The target is an adenylate cyclase from Thermincola, or possibly a single domain of that protein. Its binding site combines helical surfaces, bearing both nonpolar and charged side chains, with an adjoining loop. The binder is a nanobody of 118 residues.

Target sequence: MRIITSNQDVYKLALYLYELLMNQGLTKAAGMLEEVIEACWATSTEALQNHGQAFAYILQNHAEQLPETVKTAVEEAVKFIDELLNK

Starting nanobody: QVQLVETGGGLVQAGGSLRLSCATSGFEFIFYKAGWYRQAPGKERELVASISILGRTKYADSVKGRFTISRDNAKNTISLEMNSLKPDDTAVYYCNIKNAPTGESENWGQGTQVTVSS

Structure prediction before any mutation:
Amino acid sequence: MRIITSNQDVYKLALYLYELLMNQGLTKAAGMLEEVIEACWATSTEALQNHGQAFAYILQNHAEQLPETVKTAVEEAVKFIDELLNK
Amino acid sequence: QVQLVETGGGLVQAGGSLRLSCATSGFEFIFYKAGWYRQAPGKERELVASISILGRTKYADSVKGRFTISRDNAKNTISLEMNSLKPDDTAVYYCNIKNAPTGESENWGQGTQVTVSS
């Protein structure tokens, strides 16, 4: 079963990931994600692009600090966003 | 189908306290910024307090230190705890939500009257 199937799933993952990063003391990564979460985006495309960029950063720099299920969800979110935006 | 229902207004003596509540339904509340605004007779509607998606708060200078905004995402509610009330706080209070990802779903409640007597 896929974890990420809608834009709402992306946004919900971002909220969860923010709390996880803060609890682990990864404040730079959490801060980047906070800016993405709290911004007012002009379009869903902009929102998704910026969420994807933050998620990619987290995977690139902090993947080993994520529970495996969370890492999988973030990878699925990036894939979902790429597929949606490259159509 | 989006609904915002304010409760908790009323008449209170200066120095007293009130707690306003805004019950929300018909949308996914966790993705919205929220706020309380007020409008006194003959004045423009003004922001009193706001709370972001992650719970960051902002307050008008006139209420800072006396009012506290909060949100309960499990209950889909926004609250305003008002302490040390002054006659100048007399107004109709409105709750408001805004869609944070795109900004397209701004909605207002009907308002609740707060009257502070001296």

All structures and binding effects described here come from computation, and none is an experimental observation. Residues are numbered sequentially along each chain, not by an antibody scheme.

The nanobody starts with all three binding loops engaged. In CDR1, Ile30 and Phe31 lie against the target helix carrying Gln8, Tyr11, Lys12 and Leu15, while Lys33 hydrogen-bonds to the backbone of target Glu38. CDR2 covers target Tyr18, Glu34, Ile37 and Glu38. In CDR3, Pro101 and Thr102 reach target Tyr11, Trp41 and Ser44.

## Variant 1: S52K and L54W

With S52K and L54W together, predicted binding is weaker than for the starting design. Binder Ser52 originally hydrogen-bonds to target Glu38, while binder Leu54 rests against target Tyr18, Glu34, Ile37 and Glu38. The variant cannot be placed reliably, so its contacts are unknown. Both replacements are larger and may crowd the site, but their effects cannot be separated.

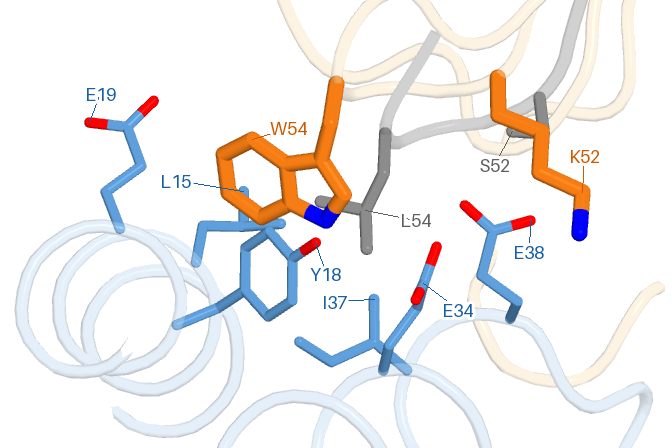
S52K and L54W near target Tyr18, Glu34, Ile37 and Glu38, with old side chains in gray, new ones in orange and target residues in blue. Each close-up shows one of several predicted models, with close polar atoms joined by dashes; the description keeps to bonds found in a majority of the models.

## Variant 2: L54N and R56M

The CDR2 pair L54N and R56M is expected to reduce affinity. Asparagine puts a polar amide where leucine offered nonpolar packing. Methionine cannot reproduce binder Arg56's salt bridge with target Glu34 and is poorly suited to its hydrogen bond with target Tyr18. Either change could matter, and no dependable binding mode emerges.

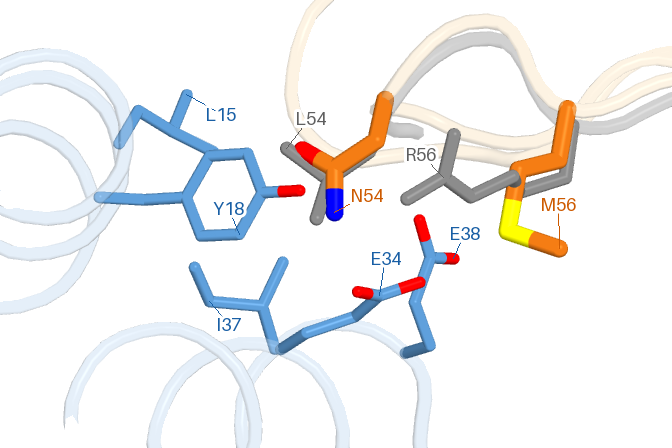
L54N and R56M, laid onto the earlier design's pose, beside target Tyr18, Glu34, Ile37 and Glu38.

## Variant 3: F31Y

F31Y is predicted to be tolerated, with essentially no change in binding. Tyrosine keeps phenylalanine's contacts with target Gln8, Tyr11 and Lys12, and adds a hydrogen bond to the Gln8 backbone. Meanwhile, binder Ile53 loses its backbone hydrogen bond to target Glu38, which may offset the gain. The starting design stays in place.

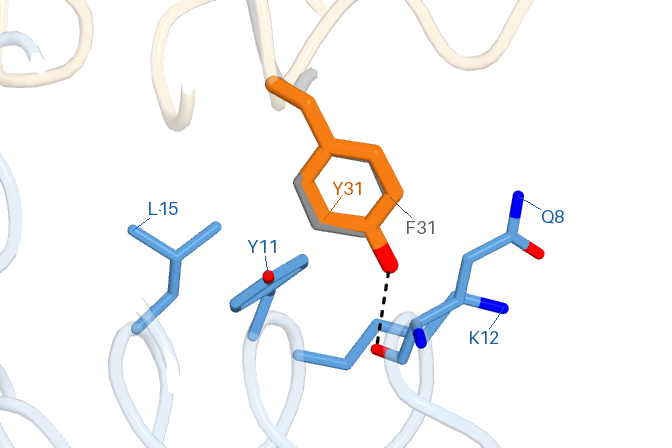
F31Y with target Gln8, Tyr11, Lys12 and Leu15.

## Variant 4: L54F

The calculation disfavors L54F on its own. Binder Leu54 fits among target Tyr18, Glu34, Ile37 and Glu38, whereas the phenylalanine variant has no trustworthy placement. Since both side chains are hydrophobic, the likely issue is shape: a broad, rigid ring may not fit where a branched chain does.

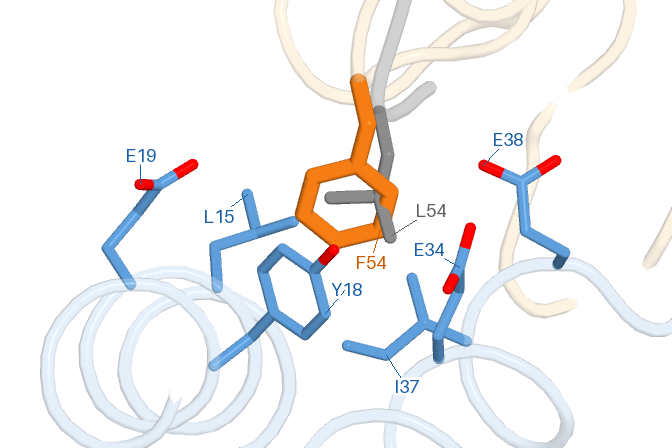
L54F among target Leu15, Tyr18, Glu34, Ile37 and Glu38.

## Variant 5: P101L

In CDR3, P101L is predicted to weaken binding. Binder Pro101 sits against target Tyr11 and forms a backbone-to-backbone hydrogen bond with target Trp41. With leucine the arrangement of the complex becomes uncertain, leaving no contacts to explain the result.

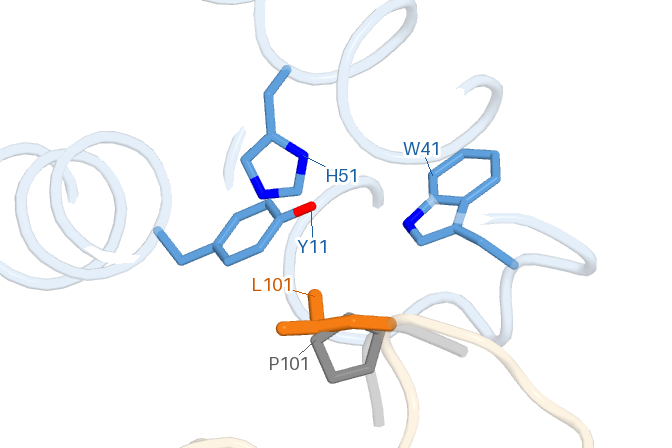
P101L near target Tyr11, Trp41 and His51.

## Variant 6: I30P and F31L

Combining I30P with F31L is expected to enhance affinity greatly. Binder Ile30 lay against target Lys12 and Leu15, while proline only grazes Leu15. Binder Leu31 retains phenylalanine's contacts with target Gln8, Tyr11 and Lys12 and also reaches Leu15. Binder Lys33 gives up its hydrogen bond to the backbone of target Glu38.

Leucine may nest better against this helix, and proline may steady CDR1, but neither mutation is tested alone. Both are carried forward in the best design so far.

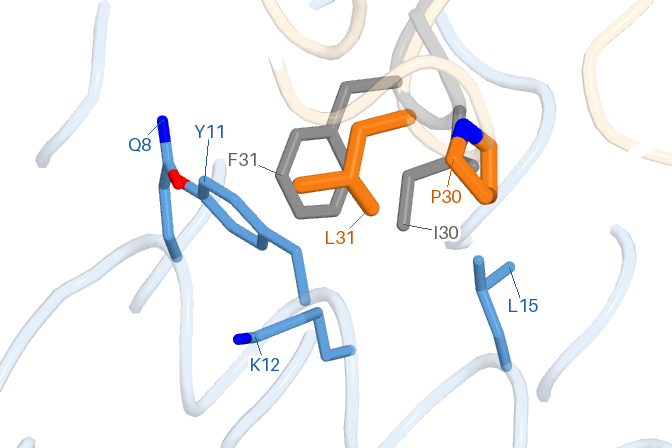
I30P and F31L with target Gln8, Tyr11, Lys12 and Leu15.

## Variant 7: I53F

Predicted binding is much weaker with I53F. In the best design so far, binder Ile53 makes nonpolar contact with target Leu15 and Ile37. Phenylalanine leaves the binding mode unresolved, plausibly because its ring needs more room than these aliphatic neighbors allow.

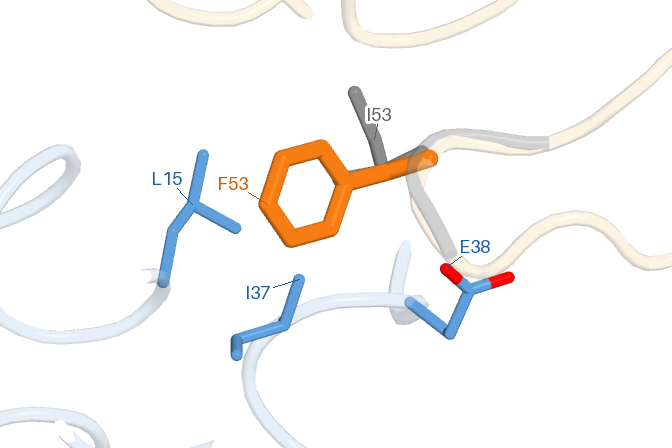
I53F, laid onto the earlier design's pose, near target Leu15, Ile37 and Glu38.

## Variant 8: A100P

A100P is favored by the calculation. Neither alanine nor proline at this CDR3 position touches the target consistently, but neighboring binder Pro101 gains contact with target Ser44. Proline restricts backbone rotation, so it may help by holding the loop in a useful shape. The mutation joins the best design so far.

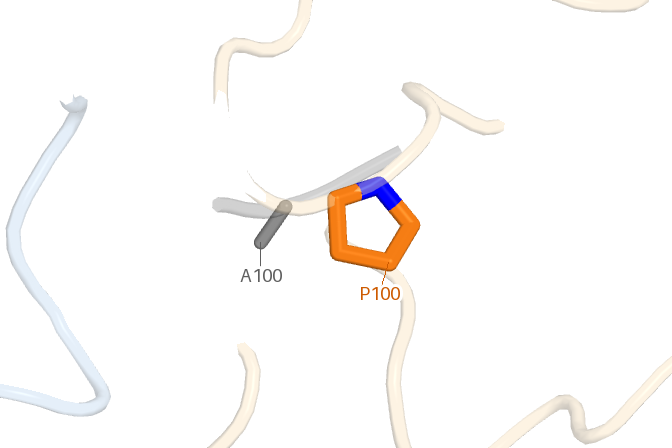
A100P, with no target residue close enough to be drawn.

## Variant 9: S52N

S52N is predicted to be severely damaging. Asparagine still touches target Glu38 but loses the hydrogen bond made by serine. Farther away, binder Pro101 parts from target Ser44 and Ala47, and binder Thr102 from target Trp41. Although asparagine can donate hydrogen bonds, its greater length may spoil the geometry and shift the nanobody.

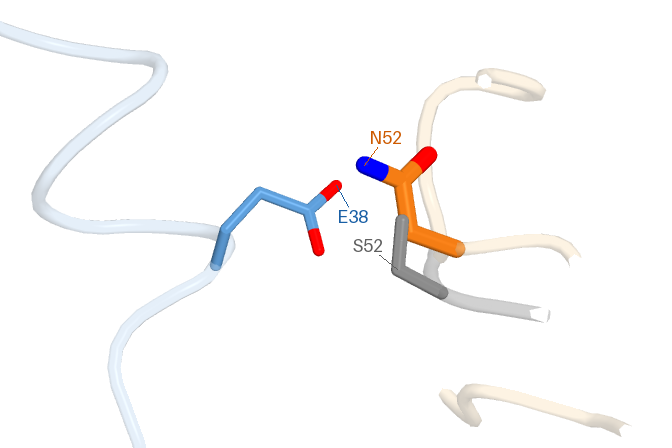
S52N beside target Glu38.

## Variant 10: P101R

Introducing P101R is predicted to strengthen binding. Arginine preserves proline's packing against target Tyr11 and Ala47, but its backbone hydrogen bond goes to target Ser44 instead of Trp41. Binder Pro100 and Gly103 now pair with the Trp41 backbone, and binder Glu104 meets target Cys40. Binder Thr102 loses its packing against target Trp41 and Thr43.

No salt bridge appears for the arginine. The benefit probably comes from a rearranged CDR3 that matches the target's backbone more fully, while the long side chain maintains packing. Arg101 is kept in the best design so far.

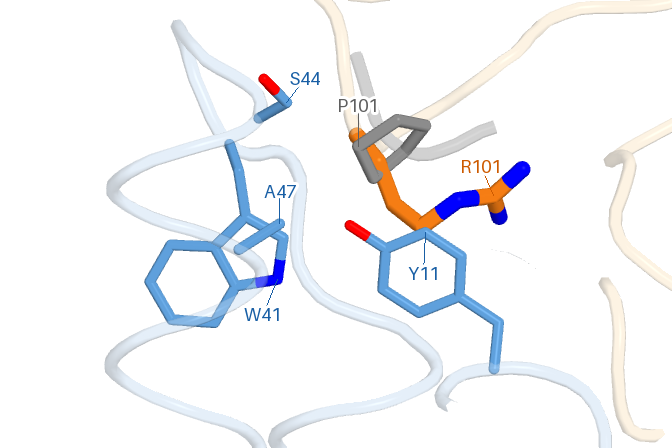
P101R with target Tyr11, Trp41, Ser44 and Ala47.

## Variant 11: P100V

P100V is expected to reduce affinity. Valine keeps the backbone hydrogen bond to target Trp41 and adds contact with target Ala39 and Cys40, while binder Glu104 loses its contact with Cys40. The result again suggests that proline's hold on loop shape matters more than direct packing here.

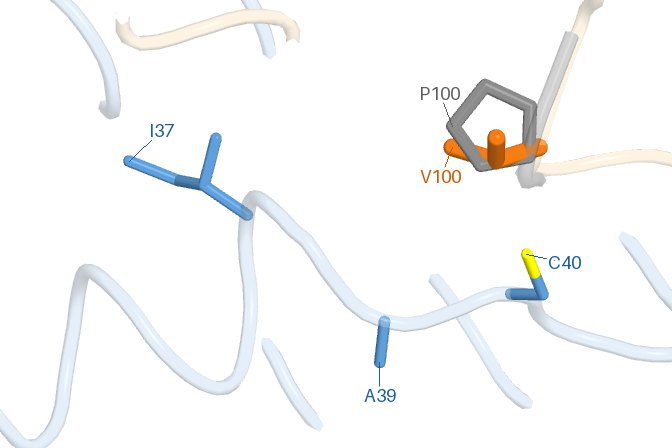
P100V near target Ile37, Ala39 and Cys40.

## Variant 12: L54R and T102L

Together, L54R and T102L are disfavored by the calculation. Binder Arg54 gains a salt bridge with target Glu19 but lacks leucine's contact with target Ile37. Binder Leu102, much like threonine, only skims the target around Trp41 and Ala42. Elsewhere, binder Lys33 regains its hydrogen bond to the target Glu38 backbone, and binder Leu31 leaves target Gln8. Lost packing may outweigh the new polar bonds, though neither mutation can be singled out.

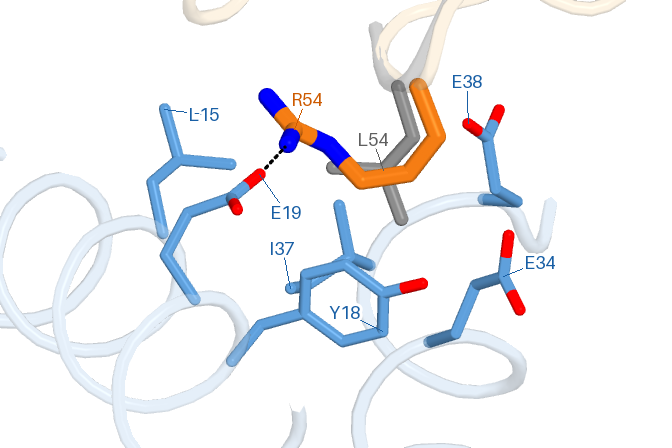
L54R with target Tyr18, Glu19, Glu34, Ile37 and Glu38.

## Variant 13: L54V and P100T

For L54V with P100T, predicted binding is weaker. The shorter binder Val54 keeps its backbone hydrogen bond to target Glu38 but no longer packs against target Ile37 or Glu38. Binder Thr100 stays bonded to target Trp41, adds a hydrogen bond to the target Ala39 backbone and touches Cys40.

Binder Glu28 and Lys33 gain contacts with target Lys12 and Glu38, respectively, but binder Leu31 loses target Gln8 and Leu15, and binder Glu104 loses Cys40. Poorer packing, a looser CDR3 or both could be responsible.

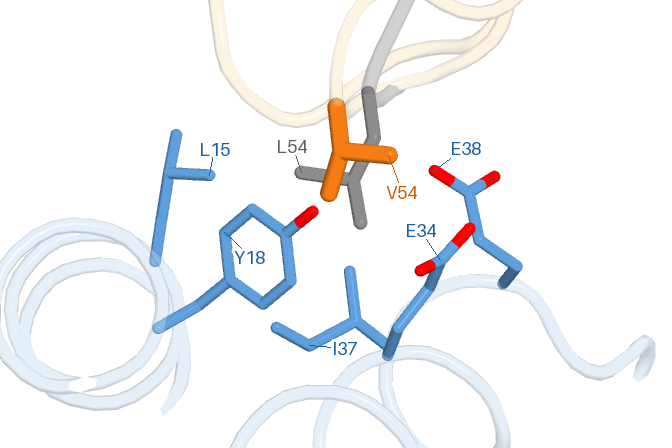
L54V with target Tyr18, Glu34, Ile37 and Glu38.

## Variant 14: T102E

T102E leaves predicted binding about the same. Threonine only brushes target Trp41 and Ala42, and glutamate does likewise while also grazing target Ser44. Such a peripheral position can probably leave a charge exposed to water at little cost. Thr102 is retained.

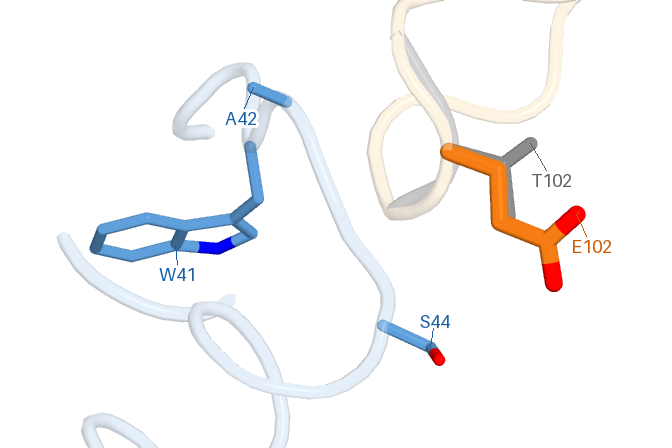
T102E near target Trp41, Ala42 and Ser44.

## Variant 15: R101Q

The mutation R101Q is predicted to be damaging. Glutamine still meets target Tyr11 but loses arginine's contact with target Ala47 and its backbone hydrogen bond to target Ser44. Target Cys40 now touches binder Pro100 in place of Glu104. Arginine's longer reach may help seat the loop.

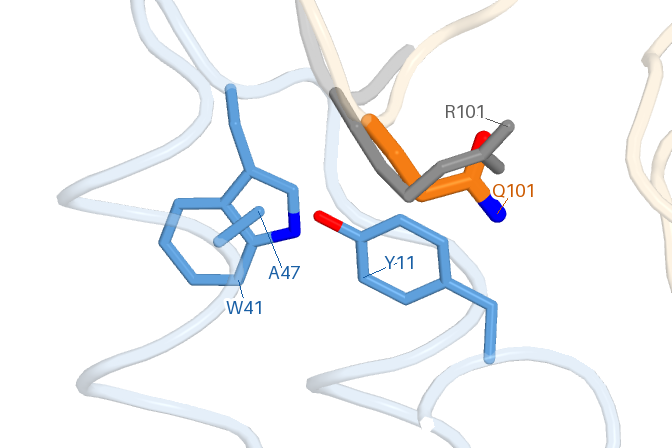
R101Q with target Tyr11, Trp41 and Ala47.

## Variant 16: L31K and L54R

Pairing L31K with L54R is expected to reduce affinity sharply. These binder leucines cover two patches, one around target Tyr11 and Leu15 and the other around target Tyr18 and Ile37. With both replaced, no convincing complex emerges. Burying charge at these patches is probably costly, and Lys31 might also be repelled by target Lys12, but each mutation's share is unknown.

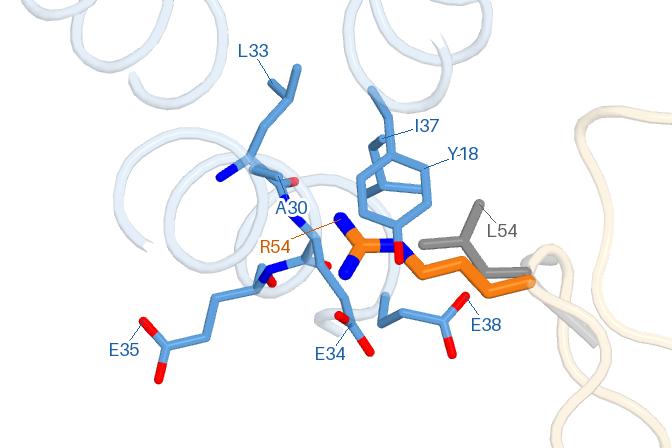
L54R, laid onto the earlier design's pose, near target Tyr18, Glu34, Ile37 and Glu38.

## Variant 17: R56I

R56I is predicted to weaken binding. The salt bridge from binder Arg56 to target Glu34 disappears, and isoleucine makes only glancing contact with target Glu34 and Glu38. Binder Glu28 gains contact with target Lys12, apparently too little to compensate. A nonpolar side chain seems a poor match for this acidic surface.

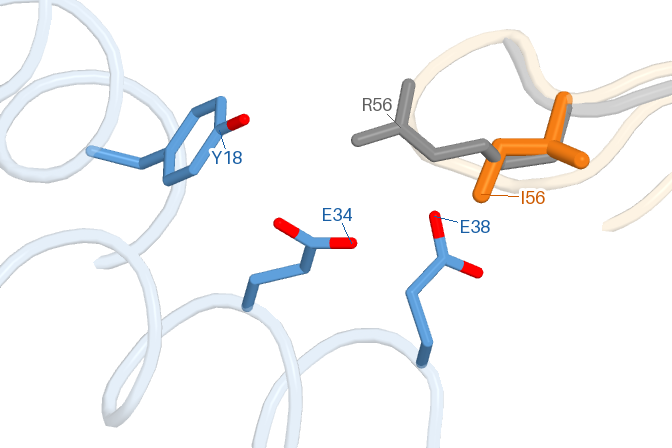
R56I near target Tyr18, Glu34 and Glu38.

## The final design and the target's preferences

The best design overall is variant 10, which carries I30P, F31L, A100P and P101R. Its interface is modelled with confidence, and its predicted binding is far stronger than that of the starting nanobody.

Final nanobody: QVQLVETGGGLVQAGGSLRLSCATSGFEFPLYKAGWYRQAPGKERELVASISILGRTKYADSVKGRFTISRDNAKNTISLEMNSLKPDDTAVYYCNIKNPRTGESENWGQGTQVTVSS

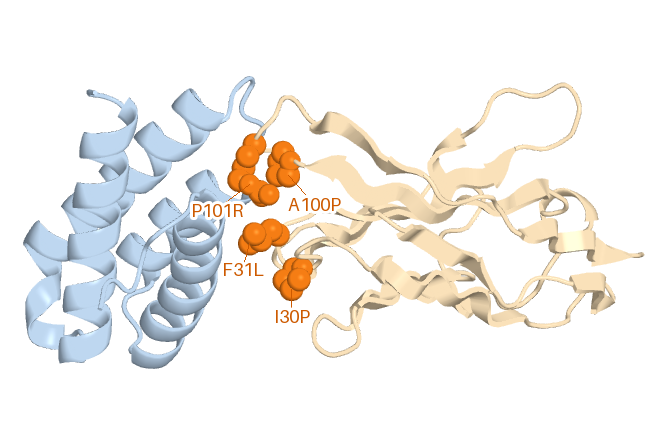
The whole final complex, with the target in pale blue, the binder in pale orange and side chains that differ from the start as orange spheres.

On the target's helices, the predictions favor aliphatic side chains of moderate size. Binder Leu31, introduced together with Pro30, spans target Gln8, Tyr11, Lys12 and Leu15. Binder Ile53 and Leu54 cover target Ile37, with Leu54 also reaching Tyr18. The acidic residues call for well-placed polar partners: a small hydroxyl at binder position 52 and the backbone of positions 53 and 54 for target Glu38, and a positive side chain at position 56 for target Glu34.

Along the target's loop, the predictions favor a CDR3 shaped for backbone pairing. Binder Pro100 and Gly103 bond to target Trp41, while the long Arg101 bonds to target Ser44 and lies against Tyr11 and Ala47. Binder position 102 contributes little direct contact and tolerates glutamate.

The calculations argue against aromatic rings at binder positions 53 and 54, a larger residue at 52, charges replacing both interface leucines, and giving up Pro100, Arg101 or Arg56. An added hydrogen bond or salt bridge is not enough to improve predicted binding when existing contacts are lost along the way.